# A nanobody against a helical site on a Methylophaga oxidoreductase

This site mixes exposed nonpolar side chains with many carboxylates and a lysine, spread over helices and a loop. A binder has to cover the greasy parts without stripping water from charges that it cannot pair. The target is a Methylophaga oxidoreductase, and the binder is a nanobody (VHH).

Target sequence: MNNVISLVNSSQPEISEHDNWHLVDAIENSEAIWPKSMLVIPFKEWLESAEAYATAPKAFWLDNETDVHLVEPWLDKIELIALNFPKFTDGRAYTQAVELRTQLRWRGELRAFGDVLRDQLTHMHRCGFNSFAVREDKDILDAMKGLNGISTRYSGSAIEPEPLFRRRAVI

Starting binder: QWQLVESGGGLVQAGGSLRLSCTASGFVSNILLMGWYRQTAGNEREWVAFILKGGRTYYADSVKGRFTISRDNAKNTVYLQMNSLKPEDTAVYYCAAEPRDDKGASWGQGTPVTVSS

Backbone model:
């Protein structure tokens, strides 16, 4: 995926110059190019085909209407879940992220994609996202400024051994 | 569009059995996942059992060996056979379904199950 900012391996935002994940609308559109272990497939295709492959996909994406509790049986197998922001004003993917982190207590890589912009990145991180596929028409260096407060808040909160959102980004 | 209609809840003694059913009413096809959640007062929802269109089943550890999920794809109906019921199985049981081509999961209104000691 392009224009990726990540907090997966660091408390400071990093540009993922060689992101290995390939988000697809259907597994058939990518099978000739990419190993299934590098695909981010639709969750509905996961339900149809996950058990049919010797090397299963390790990531899926949800539309903003999918109830995240449906994914619970597979959380031990999945490395990445991507949540769709069809519009930056749509709040449903934020609810999905909070539920994944607080109710399902999932610790994997949670990626925002779609209409992902600079001004939403801090709030996305607060909701449990730890990687961000910023909209491809945006300057990634400018977008990364939307996360400038993360390291300061973590460093300045020495009185709280476990800040509320520090552990949402940790594996 | 379409709705989930649940039945089979009620009051039962510990060690007893109940069979829940849920039918997708209206026009819907190609339901990829059907299953059950439960919720106790003051707690979050807990998944219980899921069954995929291909017949593969998944169970929560708390119900393995006691509960059996099955589905009739022709009737768009899922069943939960609950055996050896315990007081801790007392909850509102919600049916869920995820179709291939429609938006989002559908949810039932819940059917209460009470297991008395």
């Amino acid at each position: 995926m392009n224009n990726v900012i990540s907090l997966v391996n660091s408390s400071q935002p990093e540009i993922s110059e060689h992101d290995n994940w390939h988000l697809v609308d259907a597994i058939e559109n990518s099978e000739a190019i990419w190993p299934k272990s590098m695909l981010v497939i639709p969750f509905k295709e996961w339900l149809e085909s996950a058990e049919a492959y010797a090397t299963a996909p390790k990531a899926f994406w949800l539309d903003n209407e999918t109830d995240v509790h449906l994914v619970e049986p597979w959380l031990d197998k999945i490395e990445l879940i991507a949540l769709n922001f069809p519009k930056f004003t749509d709040g449903r993917a934020y609810t999905q992220a909070v539920e994944l982190r607080t109710q399902l207590r999932w610790r994997g890589e949670l990626r925002a994609f779609g209409d992902v912009l600079r001004d939403q990145l801090t709030h996305m991180h607060r909701c449990g996202f730890n990687s961000f596929a910023v909209r491809e028409d945006k300057d990634i260096l400018d977008a990364m400024k939307g996360l400038n407060g993360i390291s300061t808040r973590y460093s300045g909160s020495a009185i709280e051994p476990e800040p509320l959102f520090r552990r949402r980004a940790v594996i | 569009q379409w709705q989930l209609v649940e039945s089979g809840g009620g009051l039962v003694q510990a060690g007893g059995s109940l069979r829940l059913s849920c039918t997708a009413s209206g026009f819907v096809s190609n339901i990829l996942l059907m299953g059950w959640y439960r919720q106790t007062a003051g707690n979050e929802r807990e998944w219980v059992a899921f069954i995929l269109k291909g017949g593969r089943t998944y169970y929560a550890d708390s119900v393995k060996g006691r509960f059996t999920i099955s589905r009739d794809n022709a009737k768009n109906t899922v069943y939960l056979q609950m055996n050896s019921l315990k007081p801790e199985d007392t909850a509102v049981y919600y049916c869920a379904a995820e179709p291939r081509d429609d938006k989002g999961a559908s949810w039932g209104q819940g059917t209460p199950v009470t297991v008395s000691s």

None of these binders has been made or assayed, so all structures and binding effects are predictions. Numbering is sequential along each chain and follows no antibody scheme. Each variant is built on and compared with the reference, the best design so far.

In the starting model, the binder's L32, L33, F50, L52 and Y58 cover a patch around target L47, L70, P73 and W74. The framework's Y37 and W47 meet target H69, E72 and P73, while CDR3 forms salt bridges with target K44, E45 and E48.

## The nonpolar patch and its CDR3 border

F50W is predicted to be very harmful. In the reference, this CDR2 phenylalanine rests on target L70 and P73. With tryptophan the binder cannot be placed reliably, perhaps because the larger ring does not fit.

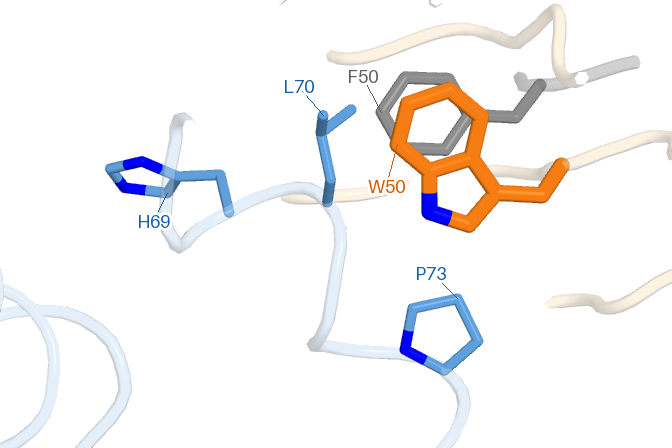
F50W beside target H69, L70 and P73, with the old side chain in gray, the new one in orange and target residues in blue. Each close-up shows one of several predicted models, with close polar atoms joined by dashes; some don't hold up in repeat predictions, and the text doesn't count them.

D101S/G104N, in CDR3, is also predicted to do great harm. Neither original residue has a lasting contact with the target, yet the variant has no dependable binding mode. The contacts do not explain this, though a change in loop shape could.

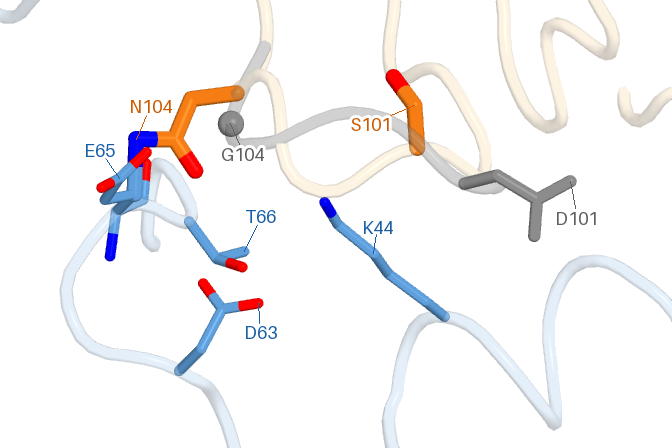
D101S/G104N with target K44, D63, E65 and T66.

L52F/E98L/G104K is predicted to be helpful and becomes the reference. In CDR2, L52 touches only target W74, whereas F52 also reaches L47, A50 and E51. In CDR3, L98 keeps the contact with target L70 but gives up L47 and the salt bridge to K44, and the new K104 just grazes target E65 and D67.

Elsewhere, binder G54 and R100 gain hydrogen bonds to target E51 and E48 respectively, and binder K103 pairs with target D63. Binder L32 and P99 let go of target K44, and binder L33 of target L47. The ring's wider coverage may outweigh these losses, but no single mutation can take the credit.

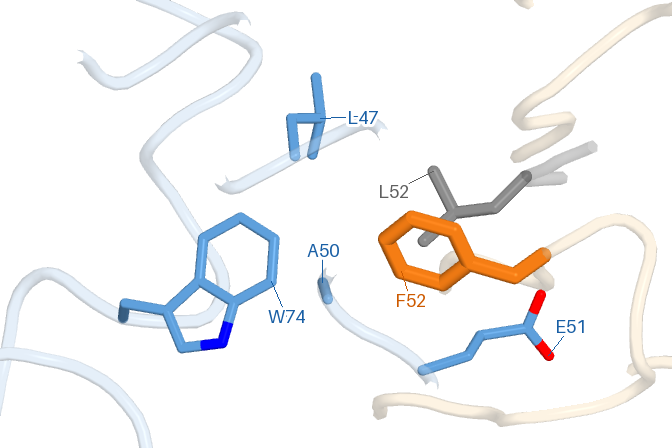
L52F with target L47, A50, E51 and W74.

## Around the target's K44–E51 helix

For R56V/L98F, the predicted effect is strongly harmful. R56 in CDR2 lies against target E51 and hydrogen-bonds to the backbone of A50 and Y53, while binder L98 sits on target L70. The variant yields no trustworthy complex. Valine cannot make side-chain hydrogen bonds and phenylalanine may crowd its site, so either could be responsible.

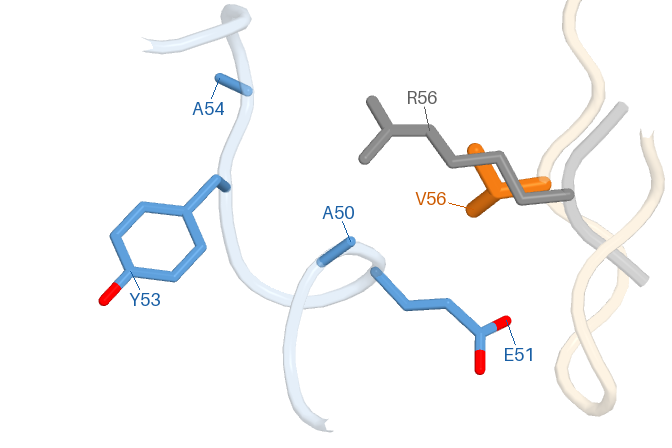
R56V with target A50, E51, Y53 and A54.

L32Y/L98G/R100G is likewise predicted to be very harmful. In the reference, CDR1's L32 covers target L47 and E48, binder L98 covers target L70, and binder R100 hydrogen-bonds to target K44 and E48. Enlarging one side chain and deleting two leaves the binder's position uncertain, and the effects cannot be separated.

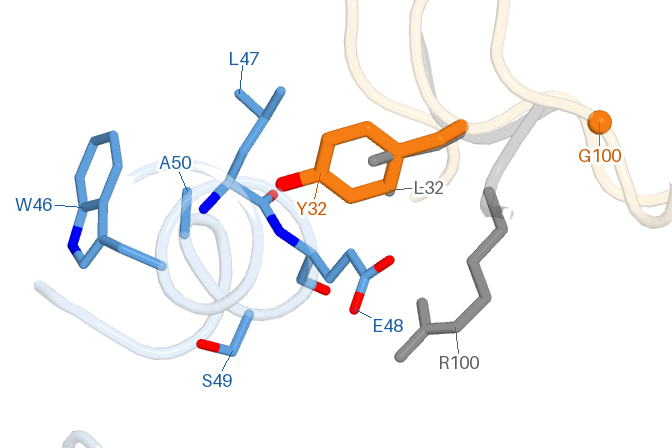
L32Y and R100G, with the variant laid onto the earlier design's pose, beside target W46, L47, E48, S49 and A50.

P99A is predicted to be harmful. This CDR3 proline has no steady partner on the target. Alanine brushes target K44, and binder L98 also gains contact with that lysine, so lost contacts are not the explanation. Proline may help by restricting the loop's backbone.

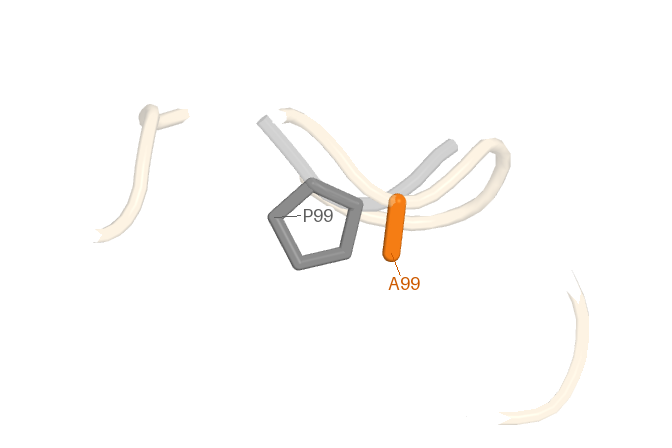
P99A, with no target residue near enough to be drawn.

Substantial harm is predicted for L32Y/F52M. Binder L32 and F52 both lean on target L47 and between them cover E48, A50, E51 and W74. The variant does not dock convincingly. Tyrosine may be too bulky, or flexible methionine may be a poor substitute for a flat ring.

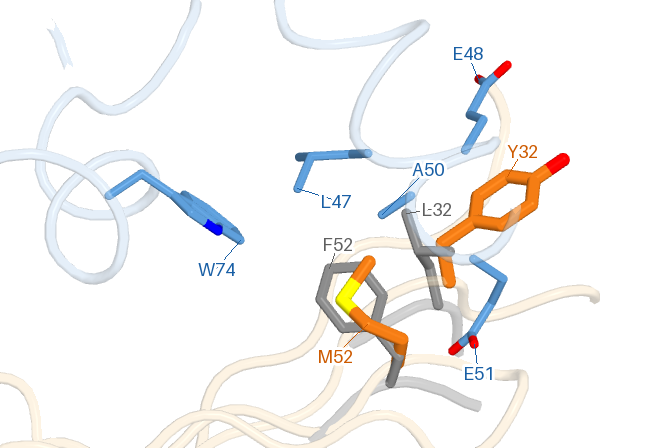
L32Y/F52M with target L47, E48, A50, E51 and W74.

D102L, in CDR3, is predicted to be highly harmful. The backbone of D102 hydrogen-bonds to target K44, whereas leucine presses against target K44, L47 and E48. Meanwhile binder L32 loses target E48, and binder R56 and R100 lose their backbone hydrogen bonds to target E51 and K44. The added packing seems to displace more useful contacts.

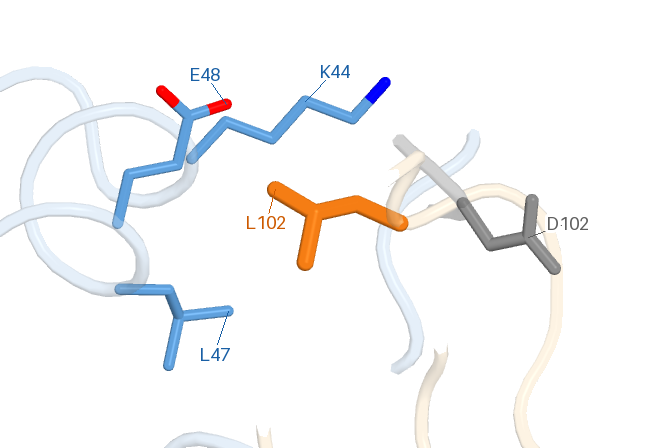
D102L with target K44, L47 and E48.

L32S on its own is predicted to be very harmful. Leucine covers target L47 and E48, and with serine no reliable complex emerges. A small polar group probably cannot replace that nonpolar surface.

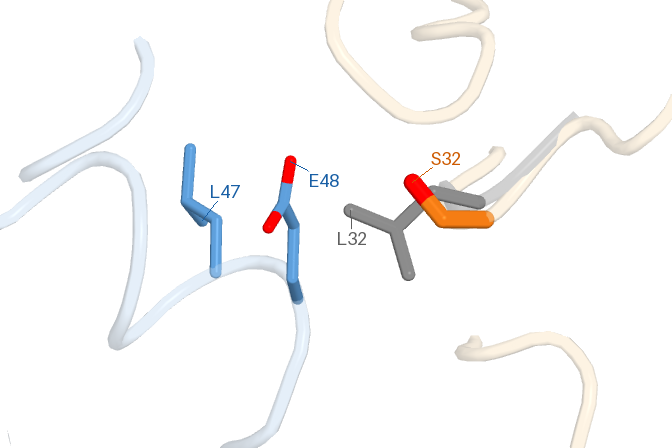
L32S with target L47 and E48.

The prediction for R56I/R100T is again severely harmful. In the reference, both binder arginines hydrogen-bond to the target backbone, R56 at A50 and Y53, and R100 at E48. The variant has no well-defined placement, plausibly because short, branched side chains cannot reach those groups.

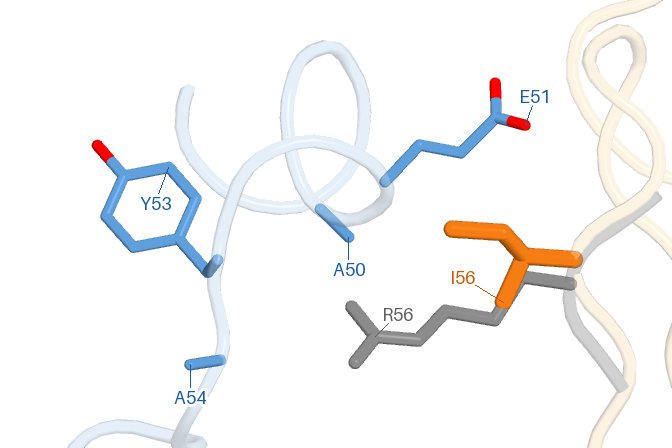
R56I with target A50, E51, Y53 and A54.

R56K is predicted to be helpful and is carried forward. Lysine keeps the contacts with target E51 and the hydrogen bond to the Y53 backbone, dropping the one to A50. No new contact explains the gain. Unlike valine and isoleucine, however, lysine preserves a long, positive hydrogen-bond donor beside an acidic residue.

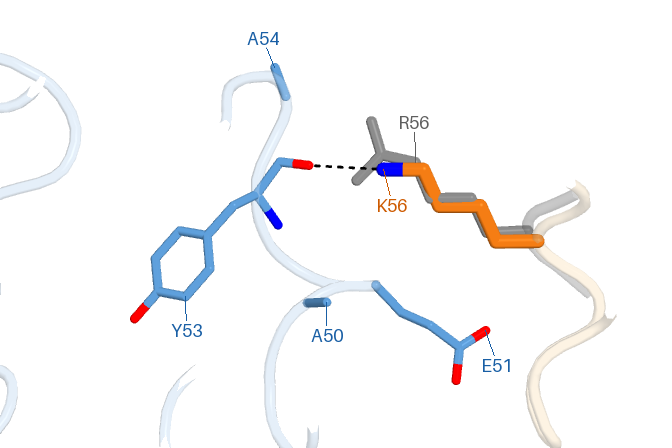
R56K with target A50, E51, Y53 and A54.

## The target's D63–D67 loop

K103H, in CDR3, is predicted to be strongly harmful. Lysine forms a salt bridge with target D63, lies along E65 and shares a backbone-to-backbone hydrogen bond with D67. Histidine retains only the E65 contact, probably because it is shorter and mostly uncharged. Binder D61 no longer sits close to the like charge of target D76, but that does not compensate.

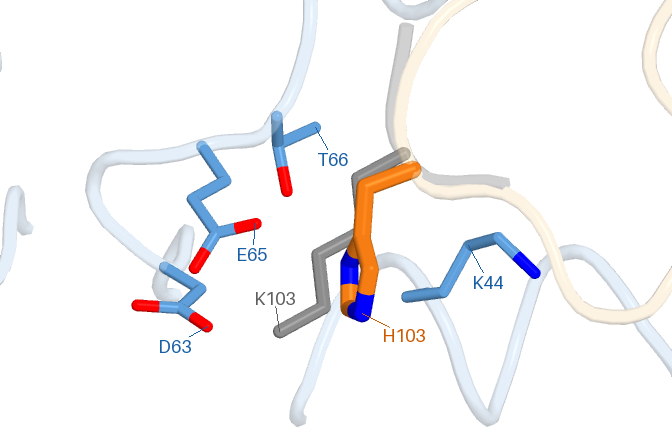
K103H with target K44, D63, E65 and T66.

A helpful effect is predicted for K103R/A105P, which becomes the reference. R103 keeps the backbone bond to target D67 and forms salt bridges with both D63 and E65, although it nears the positive K44. P105 settles onto target D67 and L70, which alanine only skims.

Binder K104 also gains contact with target D67, and binder K56 bonds to the backbone of target A50, while binder R100 and D102 lose their backbone bonds to target K44. Better charge pairing and a stiffer, closer-fitting loop may both contribute.

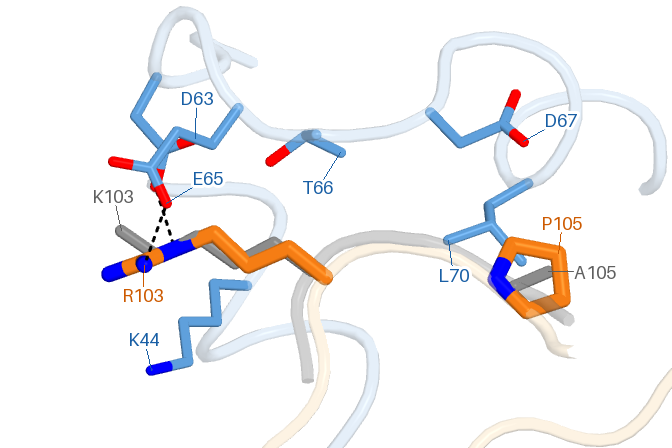
K103R/A105P with target K44, D63, E65, T66, D67 and L70.

P105G is predicted to be very harmful. Glycine loses the proline's contacts with target D67 and L70, and binder K104 comes away from D67 too. This single mutation supports a role for the proline, likely through both packing and rigidity.

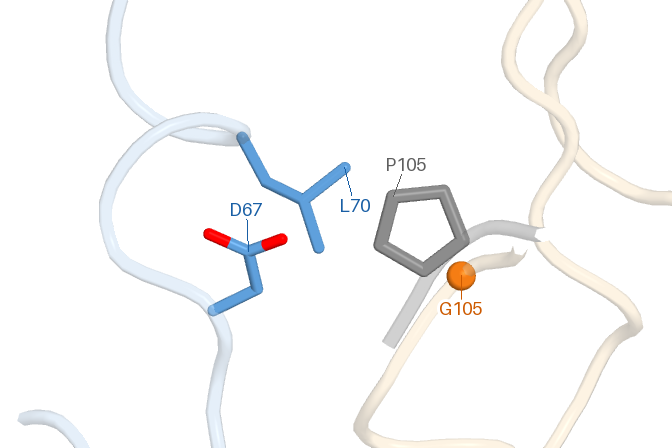
P105G with target D67 and L70.

F52Y/R103K comes out as harmful in the prediction. Binder Y52 adds a hydrogen bond to the backbone of target L47 but no longer packs against L47 or W74. Binder K103 keeps both salt bridges, binder L98 gains target L47, and the backbone of binder D101 bonds to target E48. The lost aromatic packing is a plausible cost, but neither mutation is isolated.

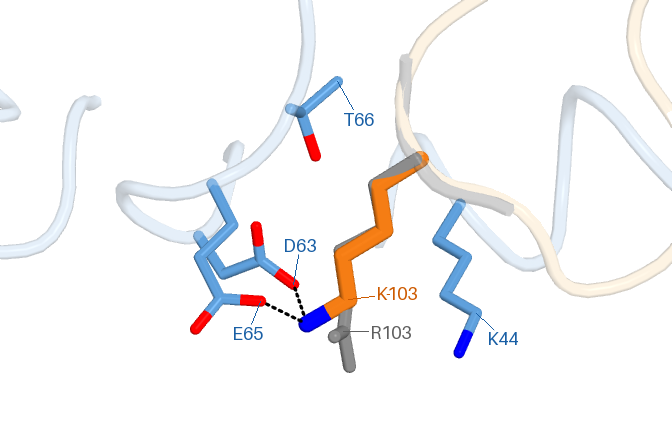
R103K with target K44, D63, E65 and T66.

## The target's P73 and W74

Y58L, in CDR2, is predicted to be helpful and is kept. Tyrosine touches target P73 and W74, whereas leucine touches only W74. Binder R100 also regains its backbone bond to target K44. The smaller side chain may let the binder seat better, though the contacts alone do not establish this.

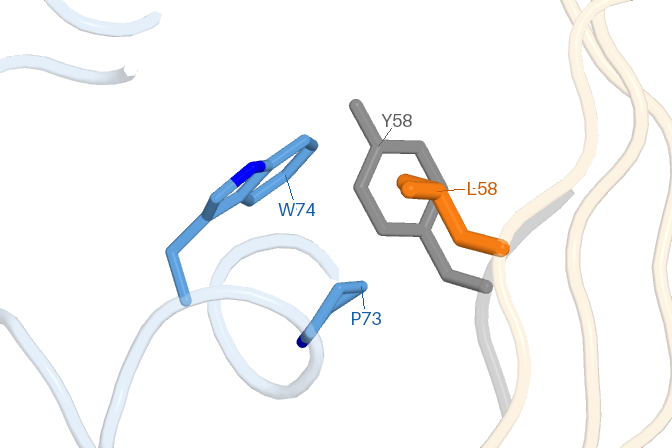
Y58L with target P73 and W74.

## The whole interface

The best design overall is L52F/R56K/Y58L/E98L/K103R/G104K/A105P. It is predicted to be far better than the starting binder, and its interface is modelled with confidence.

Final binder: QWQLVESGGGLVQAGGSLRLSCTASGFVSNILLMGWYRQTAGNEREWVAFIFKGGKTLYADSVKGRFTISRDNAKNTVYLQMNSLKPEDTAVYYCAALPRDDRKPSWGQGTPVTVSS

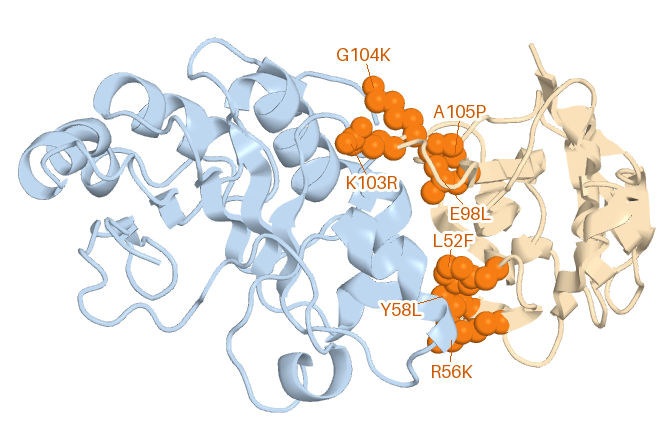
The final complex, with the target in pale blue, the binder in pale orange and side chains that differ from the start as orange spheres.

The predictions favor nonpolar side chains of closely matched size over target L47, L70, P73 and W74. The binder supplies leucines at 32, 33, 58 and 98, phenylalanines at 50 and 52, and proline at 105. Its framework residues Y37 and W47 extend the interface, although no variant probes them.

Around that core, the predictions favor long, positive side chains: binder K56 beside target E51 and the neighboring backbone, and binder R103 against target D63 and E65. They also favor keeping binder P99 and D102, possibly for the shape of CDR3, and perhaps R100, which is only replaced alongside other mutations.

In the binder, they argue against extra bulk at 50, a small polar residue at 32, leucine at 102, histidine at 103 and glycine at 105. Short, branched residues at 56 also look unfavorable, though that evidence comes only from combined mutations.